Interface edits in a nanobody designed against a putative quinol monooxygenase

The starting design is a nanobody (VHH) that sits with all three CDR loops against a putative quinol monooxygenase from Hyphomicrobiales. All structures and binding outcomes here are inferred by computation, and none is measured.

Target sequence: MSTVSPADGQAFVVIAQFQVKPGSLDAFLDAARDDAMHSLVDEPGCRQFDIIRPAGMDDTVIFYEVYDRREDFDAHLETPHLARFRKAFPALILEERPVLFSVRHYPLQRRMHT

Starting nanobody: QVQLQESGGGLVQAGGSLRLSCAASGNTYAIYSTGWYRQAPGKEREFVAAIYFFGSIKYADSVKGRFTISRDNAKNTVYLQMNSLKPEDTAVYYCASLSNGYWGQGTQVTVSS

Structure prediction before any mutation:
């Protein structure tokens, strides 16, 4: 199985899914919003950071994150806002699914900011 | 191309300790959701422990309290510290990237009574 490596014009996509402890959803969403907001504001390579609550799935939260390049996600890993989320995380979570590291196959739109 | 390489297996007396390592090359994300599994002769592969990207940890009931999983992101390595080993822990131990489905070649652990 090959490594995920975006082709020219493809964004790098990260999908995370969590089952939050009962009663901790508001605290989890606050911590997640801090990570998402600073990612969007402070990281030039972060295109999108959605915090998604699937219908009909109690206390499930999904992150859908889009980066210009794989290296931009590597930079995200060293940020203080991710460090704050990781510190808050253990008290709030029942389960974590394996993170999916992906490419966005479509659309191929590039340089939305050029 | 991602490769996972286990090391640290060997022969140890019951009650002893070993530390297994699972080192990733080629893709720095491979260790971010890593599981340890084991397979004894004539038995199916069974779950041992896992560590996930954000730091959640799971253990099989049979190893809880005796085994500890950990990760060193700078070294792209996941560890399994195995204490209070029993003959029943004898198996080939495999690491796997849970995000990507890659498996290592396995390392033999043999616990003598």
């Amino acid at each position: 199985m090959s490594t995920v490596s975006p082709a020219d014009g493809q964004a790098f996509v990260v999908i995370a899914q969590f089952q939050v402890k009962p009663g901790s959803l508001d605290a989890f969403l606050d911590a997640a919003r801090d990570d998402a907001m600073h990612s969007l504001v402070d990281e030039p390579g972060c295109r999108q950071f959605d915090i998604i609550r699937p219908a009909g799935m109690d206390d499930t939260v999904i992150f859908y994150e889009v980066y210009d390049r794989r290296e931009d996600f590597d930079a995200h890993l060293e940020t203080p806002h991710l460090a704050r989320f990781r510190k808050a995380f253990p008290a709030l979570i029942l389960e974590e699914r394996p993170v999916l590291f992906s490419v966005r196959h479509y659309p191929l739109q590039r340089r939305m900011h050029t | 191309q991602v490769q996972l390489q286990e090391s640290g297996g060997g022969l140890v007396q019951a009650g002893g300790s070993l530390r297994l390592s699972c080192a990733a090359s080629g893709n720095t994300y491979a260790i971010y959701s890593t599981g340890w599994y084991r397979q004894a002769p004539g038995k199916e592969r069974e779950f041992v422990a896992a560590i996930y990207f954000f730091g959640s940890i799971k253990y099989a009931d049979s190893v809880k309290g005796r085994f500890t999983i950990s990760r060193d992101n700078a070294k792209n390595t996941v560890y399994l510290q195995m204490n209070s080993l029993k003959p029943e822990d004898t198996a080939v131990y495999y690491c796997a990237s849970l995000s990507n489905g890659y498996w290592g070649q396995g390392t033999q652990v043999t616990v003598s009574s």

Numbering is sequential along each chain and follows no antibody scheme. CDR1 lies against the target helix bearing Arg70, Phe73 and Asp74. CDR2 forms backbone hydrogen bonds with the target strand at Glu96 and reaches helical Phe85 and Phe89, while CDR3 meets target Pro98, Val99, Phe101 and the N-terminus. Every edit is in the binder, and each variant is compared with the parent, the best design so far.

(1) The variant combines p.Tyr52Gln, p.Phe53Leu and p.Phe54Met in CDR2. Tyr52 lies along target Glu96 to Pro98, Phe53 contacts target Phe73, Leu77, Val99 and Phe101, and Phe54 reaches target Ala16, Phe18, Phe85 and Phe89. Predicted binding is stronger, and the variant becomes the parent. Gln52 retains target Glu96 and Pro98, Leu53 retains target Phe73 and Val99, and Met54 trades target Ala16 for Leu82 and Arg86. The CDR2 backbone hydrogen bonds persist, although CDR1 loses bonds to target Arg70 and Asp74. Flexible methionine may fit the hydrophobic pocket better than a ring, but no edit is isolated.

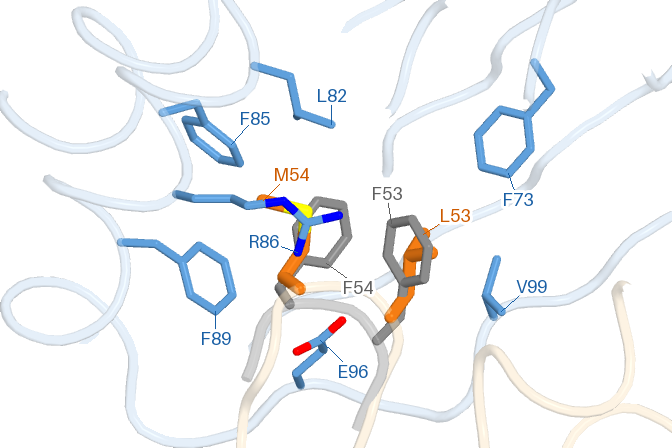
Edits p.Phe54Met and p.Phe53Leu, with old side chains gray, new ones orange, and target residues including Phe73, Phe85 and Phe89 blue. Dashes in these pictures mark polar contacts in a single prediction; some don't hold up in repeat predictions, and the text doesn't count them.

(2) The edits are p.Asn27Asp in CDR1 and p.Ser56Ala in CDR2. Asn27 has no lasting contact in the parent, while Ser56 hydrogen-bonds to target Glu96 through both backbone and side chain. The variant is expected to be a stronger binder, and both edits are carried forward. Asp27 forms a salt bridge with target Arg70, Ala56 keeps the backbone bond, and binder Tyr29 regains target Phe73 and its bond to Asp74. The charge pair plausibly steadies CDR1, though alanine may also contribute.

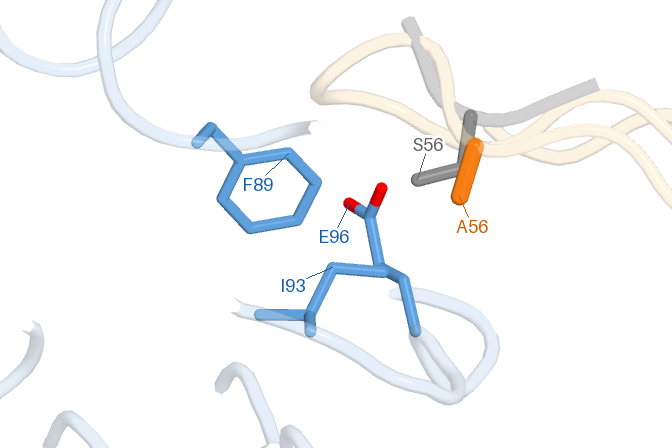
Edit p.Ser56Ala with target Phe89, Ile93 and Glu96.

(3) In CDR3, p.Asn100Met replaces a residue with no persistent target contact. Predicted binding is stronger, making this variant the parent. Met100 only grazes target Met1, while neighbouring binder Ser99 settles against target Val99 and Phe101. The benefit may be indirect, since methionine's own contact explains little.

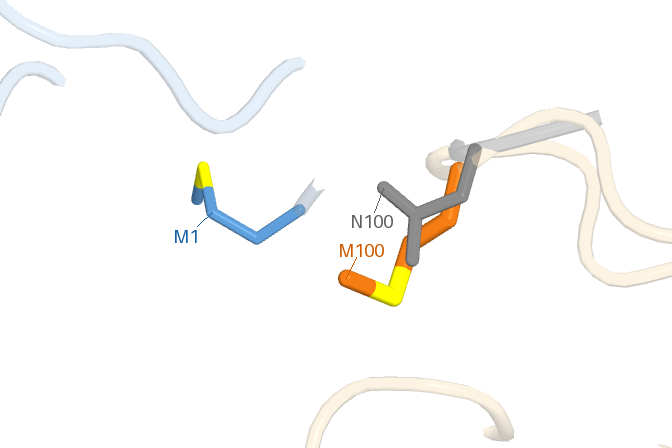
Edit p.Asn100Met with target Met1.

(4) The edit p.Asp27Glu lengthens the side chain that pairs with target Arg70. The variant is expected to be a weaker binder, so the parent stays. Glu27 preserves the salt bridge, but binder Tyr29 loses target Phe12 and Phe73. The extra methylene probably nudges the loop out of its close fit.

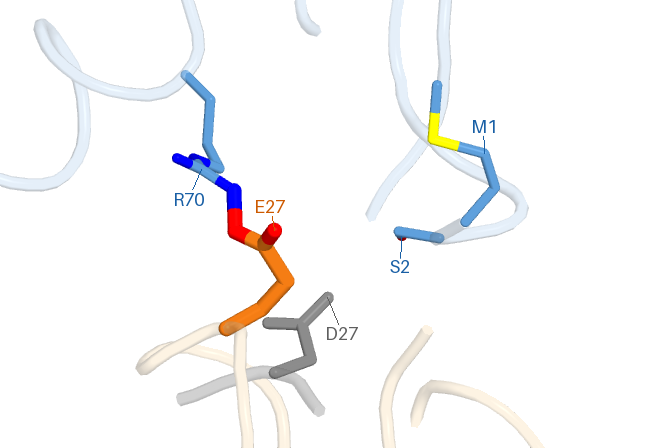
Edit p.Asp27Glu with target Met1, Ser2 and Arg70.

(5) This variant carries p.Asp27Asn, p.Tyr29Lys and p.Ala56Leu. Asp27 pairs with target Arg70, and Ala56 rests on target Glu96. Tyr29 nestles among target Phe12, Arg70, Phe73, Asp74 and Phe101, hydrogen-bonding to Asp74 and the Arg70 backbone. Predicted binding is much weaker. Asn27 reduces the salt bridge to a hydrogen bond, and Lys29 touches only target Arg70 and Asp74. These CDR1 losses likely outweigh the contacts Leu56 adds with target Ile93 and Glu95.

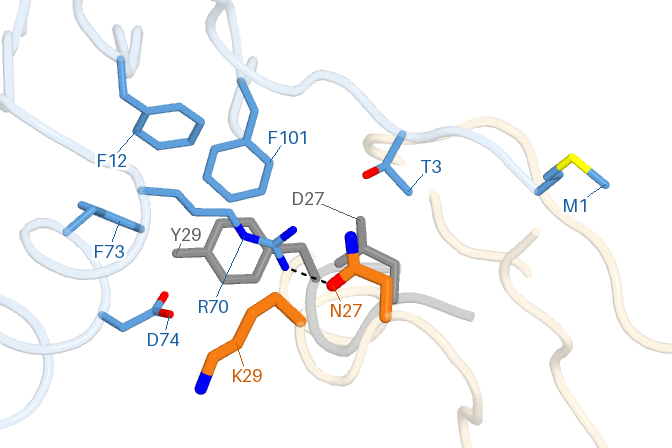
Edits p.Tyr29Lys and p.Asp27Asn with target Phe12, Arg70, Phe73 and Asp74.

(6) With p.Gln52Glu, an acid replaces the amide lying on target Glu96 and Pro98. A much weaker binder is expected. Glu52 holds no stable contact, the nanobody shifts, and binder Asp27 and Tyr29 disengage from target Arg70. As the side chain hardly changes size, repulsion from target Glu96 is the likely cause.

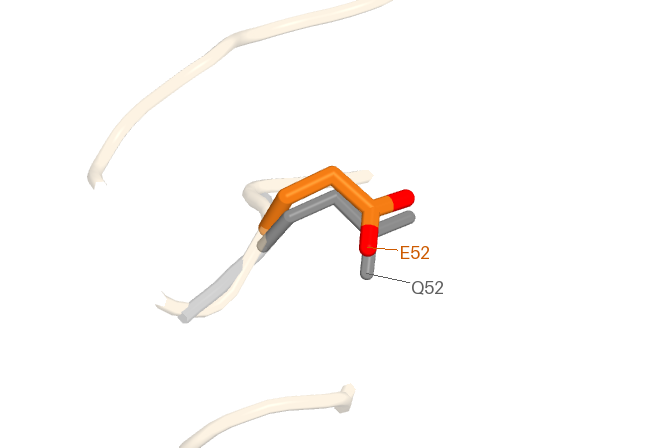
Edit p.Gln52Glu, with the parent overlaid on the variant's pose.

(7) The edit p.Tyr29Ser removes the ring seated among target Phe12, Phe73 and Phe101. Predicted binding is much weaker. Ser29 hydrogen-bonds to target Arg70 and touches Phe101, but appears too short to fill the site or reach target Asp74. This lone edit points to a major role for the tyrosine.

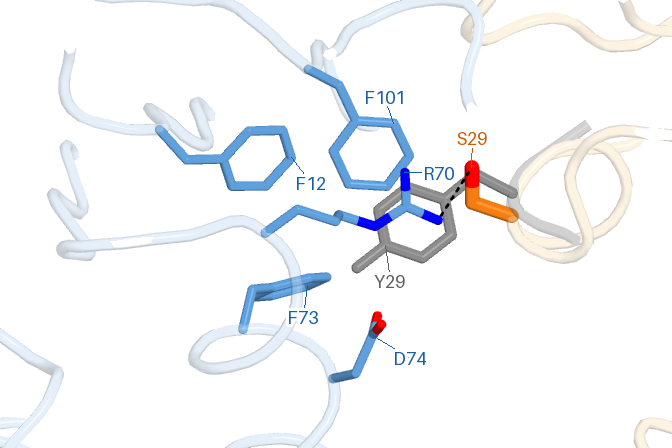
Edit p.Tyr29Ser with target Phe12, Arg70, Phe73, Asp74 and Phe101.

(8) Here p.Tyr29Gln accompanies p.Ser99Thr. Tyr29 spans the target's aromatic cluster and Asp74, and Ser99 lies against target Val99 and Phe101. The variant is expected to be a much weaker binder. Gln29 hydrogen-bonds to target Arg70 and Asp74 but misses Phe12 and Phe73, and Thr99 loses target Phe101. Polar bonds seemingly cannot replace the ring, although threonine may share the cost.

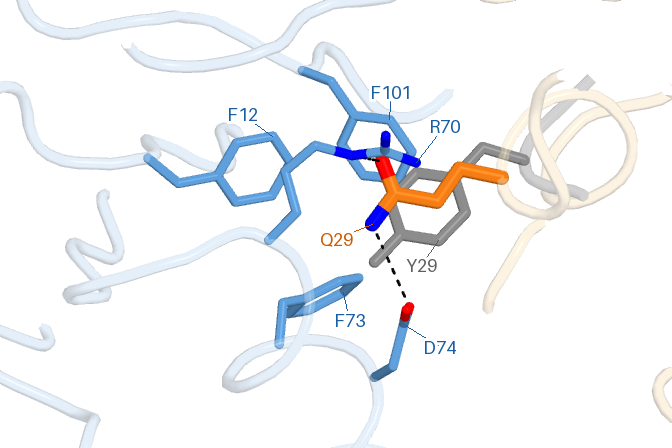
Edit p.Tyr29Gln with target Phe12, Arg70, Phe73, Asp74 and Phe101.

(9) The variant pairs p.Ser33Leu with p.Gln52Tyr. Both old residues touch target Pro98, and Ser33 also hydrogen-bonds to the backbone of target Val99. Predicted binding is much weaker. No reliable pose emerges, so new contacts cannot be assigned. The starting design accommodates Tyr52, which casts suspicion on bulky Leu33 and its missing hydroxyl without settling the cause.

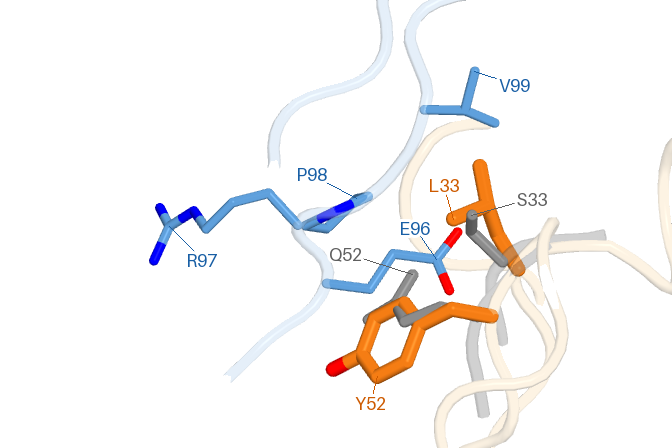
Edits p.Gln52Tyr and p.Ser33Leu with target Glu96 through Val99.

(10) The edit p.Tyr29Arg puts a positive charge where tyrosine meets target Arg70, Asp74 and the surrounding phenylalanines. The result is expected to be a weaker binder. Arg29 forms a salt bridge with target Asp74 and keeps Phe101, but loses target Phe12 and Phe73 and sits near the similarly charged Arg70. The bridge may explain why the penalty is smaller than with serine.

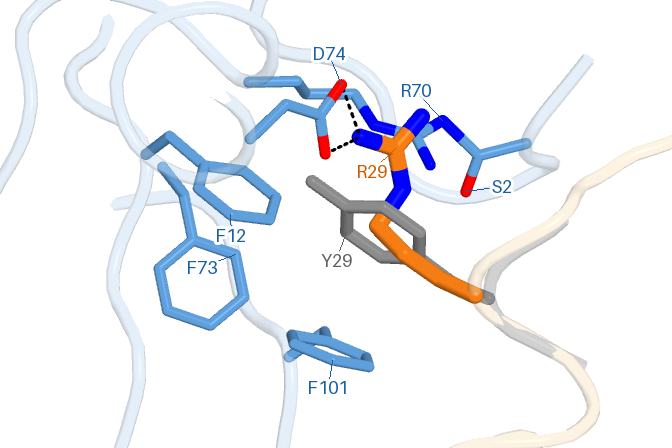
Edit p.Tyr29Arg with target Phe12, Arg70, Phe73, Asp74 and Phe101.

(11) The edits are p.Tyr29Gly, p.Tyr32Met and p.Leu53Ile. Tyr29 fills the site beside target Phe73, Tyr32 covers target Leu77 and Phe101, and Leu53 touches target Val99 while its backbone bonds to Arg86 and Glu96. Predicted binding is much weaker, and the nanobody cannot be placed with confidence. Losing Tyr29 could suffice, given variant 7, but the other edits' effects are unresolved.

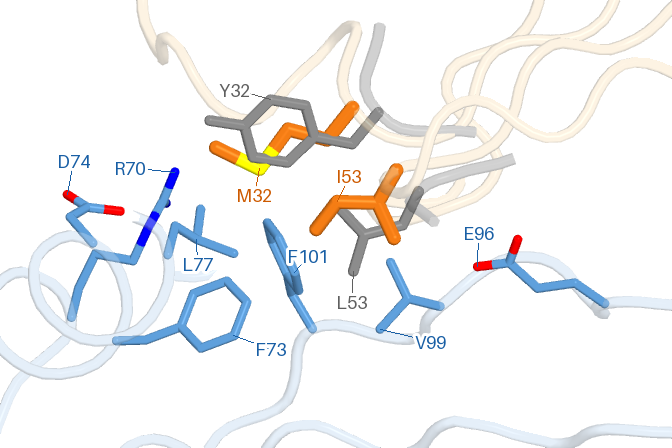
Edits p.Leu53Ile and p.Tyr32Met with target Phe73, Leu77, Val99 and Phe101.

(12) This variant combines p.Asp27Arg, p.Tyr32Glu and p.Leu53Phe. Asp27 pairs with target Arg70, Tyr32 rests on target Leu77 and Phe101, and Leu53 meets target Val99. It is expected to be a much weaker binder. Arg27 faces the positive charge of target Arg70, Glu32 loses target Leu77, and Phe53 gains target Phe73 and Leu77. Repulsion and an acid on a hydrophobic surface probably outweigh the added packing.

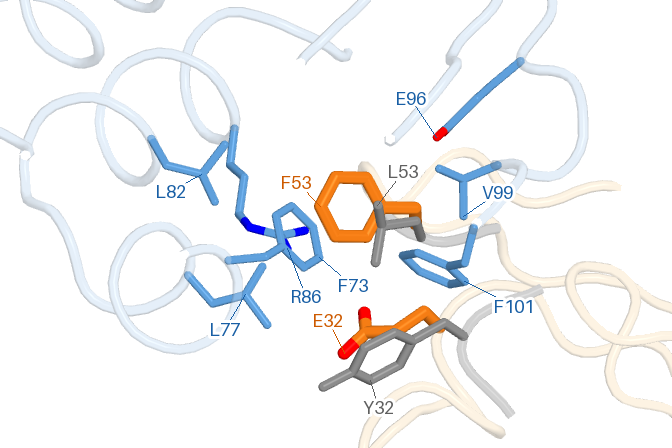
Edits p.Leu53Phe and p.Tyr32Glu with target Phe73, Leu77, Val99 and Phe101.

(13) In CDR1, p.Asp27Trp and p.Ser33Asp replace the partners of target Arg70 and the target Val99 backbone, respectively. Predicted binding is much weaker. Trp27 lies against target Phe12, Arg70 and Phe101 with no salt bridge. Asp33 keeps target Pro98 but loses the hydrogen bond, and binder Ser99 leaves target Val99 and Phe101. Extra aromatic surface apparently does not repay these losses.

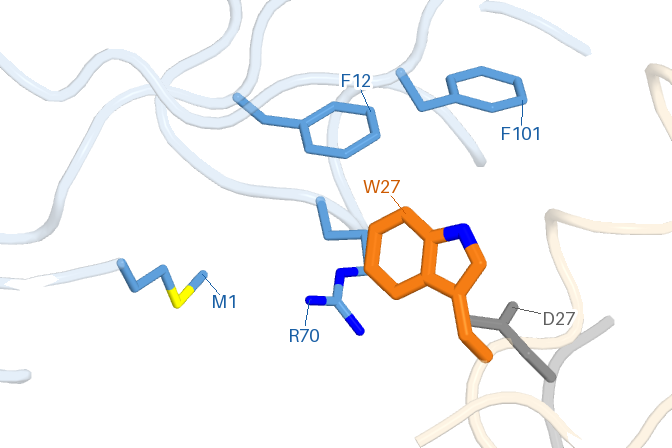
Edit p.Asp27Trp with target Met1, Phe12, Arg70 and Phe101.

(14) The edit p.Gly55Leu adds a side chain where CDR2 only brushes target Glu96. A much weaker binder is expected. Leu55 reaches target Phe89, but the pose moves, breaking the salt bridge of binder Asp27 and drawing binder Tyr29 off target Phe73. Glycine may permit a backbone turn or close approach that leucine cannot.

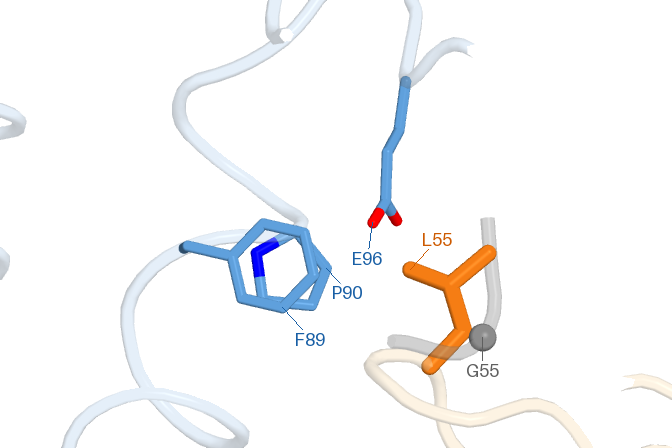
Edit p.Gly55Leu with target Phe89, Pro90 and Glu96.

(15) The variant joins p.Asp27Glu with p.Met100Leu. Asp27 pairs with target Arg70, and Met100 skims target Met1. Predicted binding is weaker. Leu100 remains peripheral and Glu27 keeps the salt bridge, but binder Tyr29 loses target Phe12, Phe73 and its bond to the Arg70 backbone. The resemblance to variant 4 suggests that the longer acid is responsible.

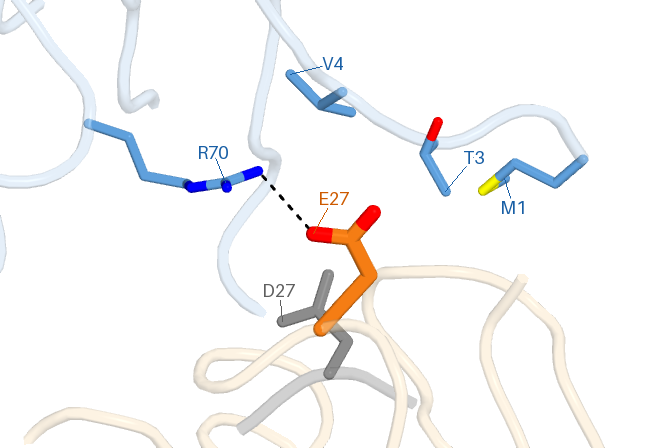
Edit p.Asp27Glu with target Met1, Thr3, Val4 and Arg70.

(16) In CDR3, p.Leu98Asp replaces a residue touching target Pro98, and p.Ser99Tyr one touching target Val99 and Phe101. The variant is expected to be a weaker binder. Asp98 stays on target Pro98, while Tyr99 exchanges target Val99 for Val4 and a hydrogen bond to Arg70. Binder Ser33 loses its bond to the target Val99 backbone. Either the charge or the bulk may loosen the hold on this stretch.

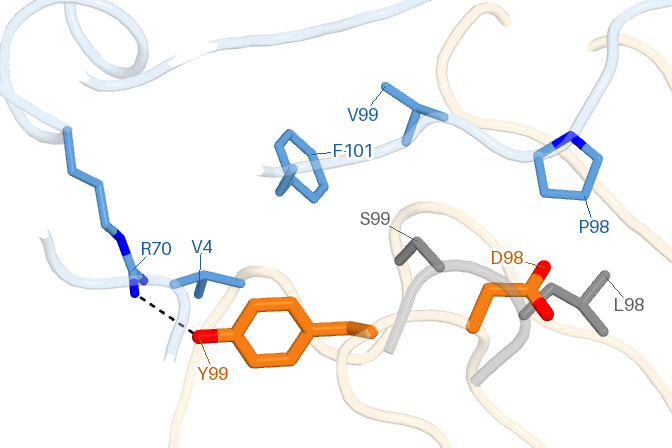
Edits p.Ser99Tyr and p.Leu98Asp with target Val4, Arg70, Pro98, Val99 and Phe101.

(17) The edits are p.Asp27Gln, p.Tyr29Asp and p.Gln52Asn. Asp27 and Tyr29 hold the target helix at Arg70 and Asp74, and Gln52 lies on target Glu96 and Pro98. Predicted binding is much weaker. With no dependable pose, contacts offer no explanation. Chemically, Gln27 cannot form the salt bridge, and Asp29 would bring a negative charge near target Asp74.

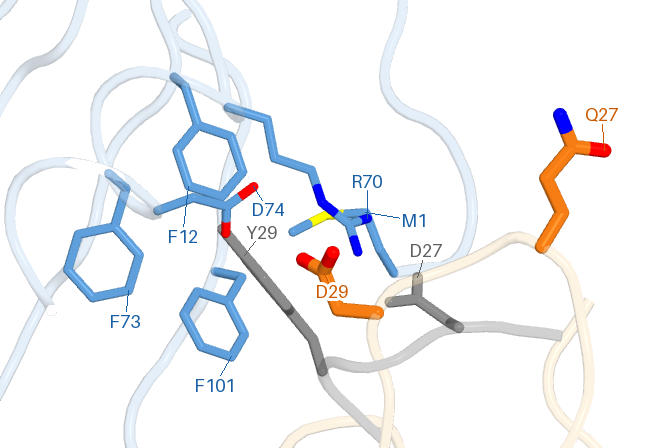
Edits p.Tyr29Asp and p.Asp27Gln overlaid on the parent's pose, with target Arg70, Phe73 and Asp74.

(18) This variant carries p.Thr28Pro and p.Tyr29Phe. Thr28 has only glancing contact with target Arg70, while Tyr29 sits in the aromatic cluster and bonds to target Asp74 and the Arg70 backbone. Predicted binding is weaker. Phe29 keeps all the packing partners but neither hydrogen bond, and Pro28 remains marginal. The missing hydroxyl is a likely cause, though proline may also constrain the loop.

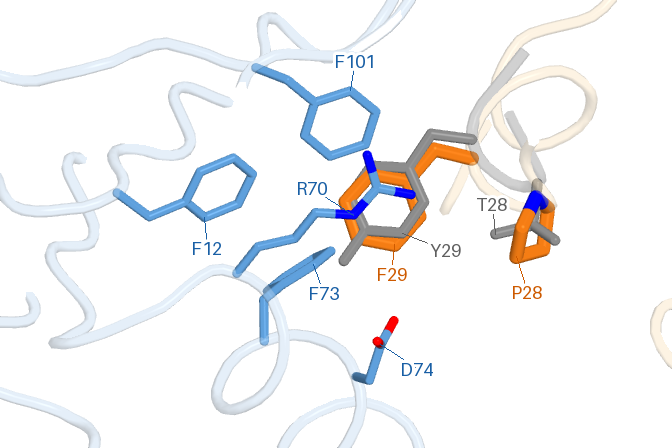
Edits p.Tyr29Phe and p.Thr28Pro with target Phe12, Arg70, Phe73, Asp74 and Phe101.

The best design overall is variant 3, which carries p.Asn27Asp, p.Tyr52Gln, p.Phe53Leu, p.Phe54Met, p.Ser56Ala and p.Asn100Met. Its interface is confidently modelled, and it is expected to be a much stronger binder than the starting design.

Final nanobody: QVQLQESGGGLVQAGGSLRLSCAASGDTYAIYSTGWYRQAPGKEREFVAAIQLMGAIKYADSVKGRFTISRDNAKNTVYLQMNSLKPEDTAVYYCASLSMGYWGQGTQVTVSS

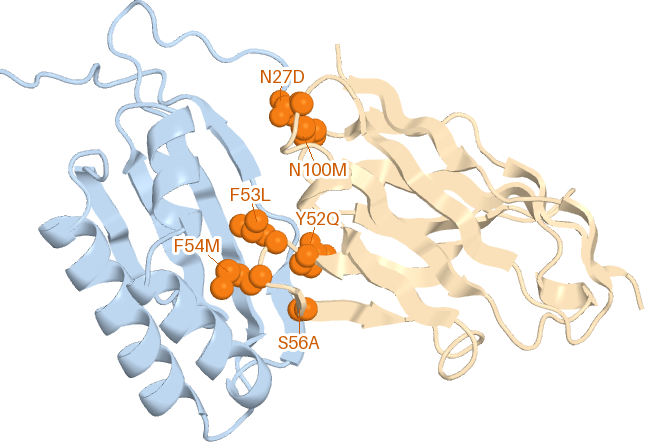
The final complex, with the target pale blue, the binder pale orange, and side chains that differ from the start as orange spheres.

Against this target, the predictions favor a CDR1 that matches both shape and charge. Binder Tyr29 supplies a ring for target Phe12, Phe73 and Phe101 together with hydrogen bonds to the adjoining helix, and every variant replacing it has weaker predicted binding. Binder position 27 suits a short acid facing target Arg70, with aspartate preferred to glutamate. Binder Tyr32 over target Leu77 and a small Ser33 bonding to the target Val99 backbone also appear worth keeping, though they change only alongside other edits.

In CDR2, the predictions favor neutral Gln52, hydrophobic Leu53 and Met54, and small Gly55 and Ala56 as a set, with the backbone bonded to target Arg86 and Glu96. In CDR3, they favor Leu98 and a compact Ser99 against target Pro98, Val99 and Phe101, with methionine over asparagine at binder position 100. They disfavor an acid at binder position 52, bulk at 55 and, less certainly, positive charge near target Arg70. New contacts are best avoided when they come at the cost of the Asp27 salt bridge or the seating of Tyr29.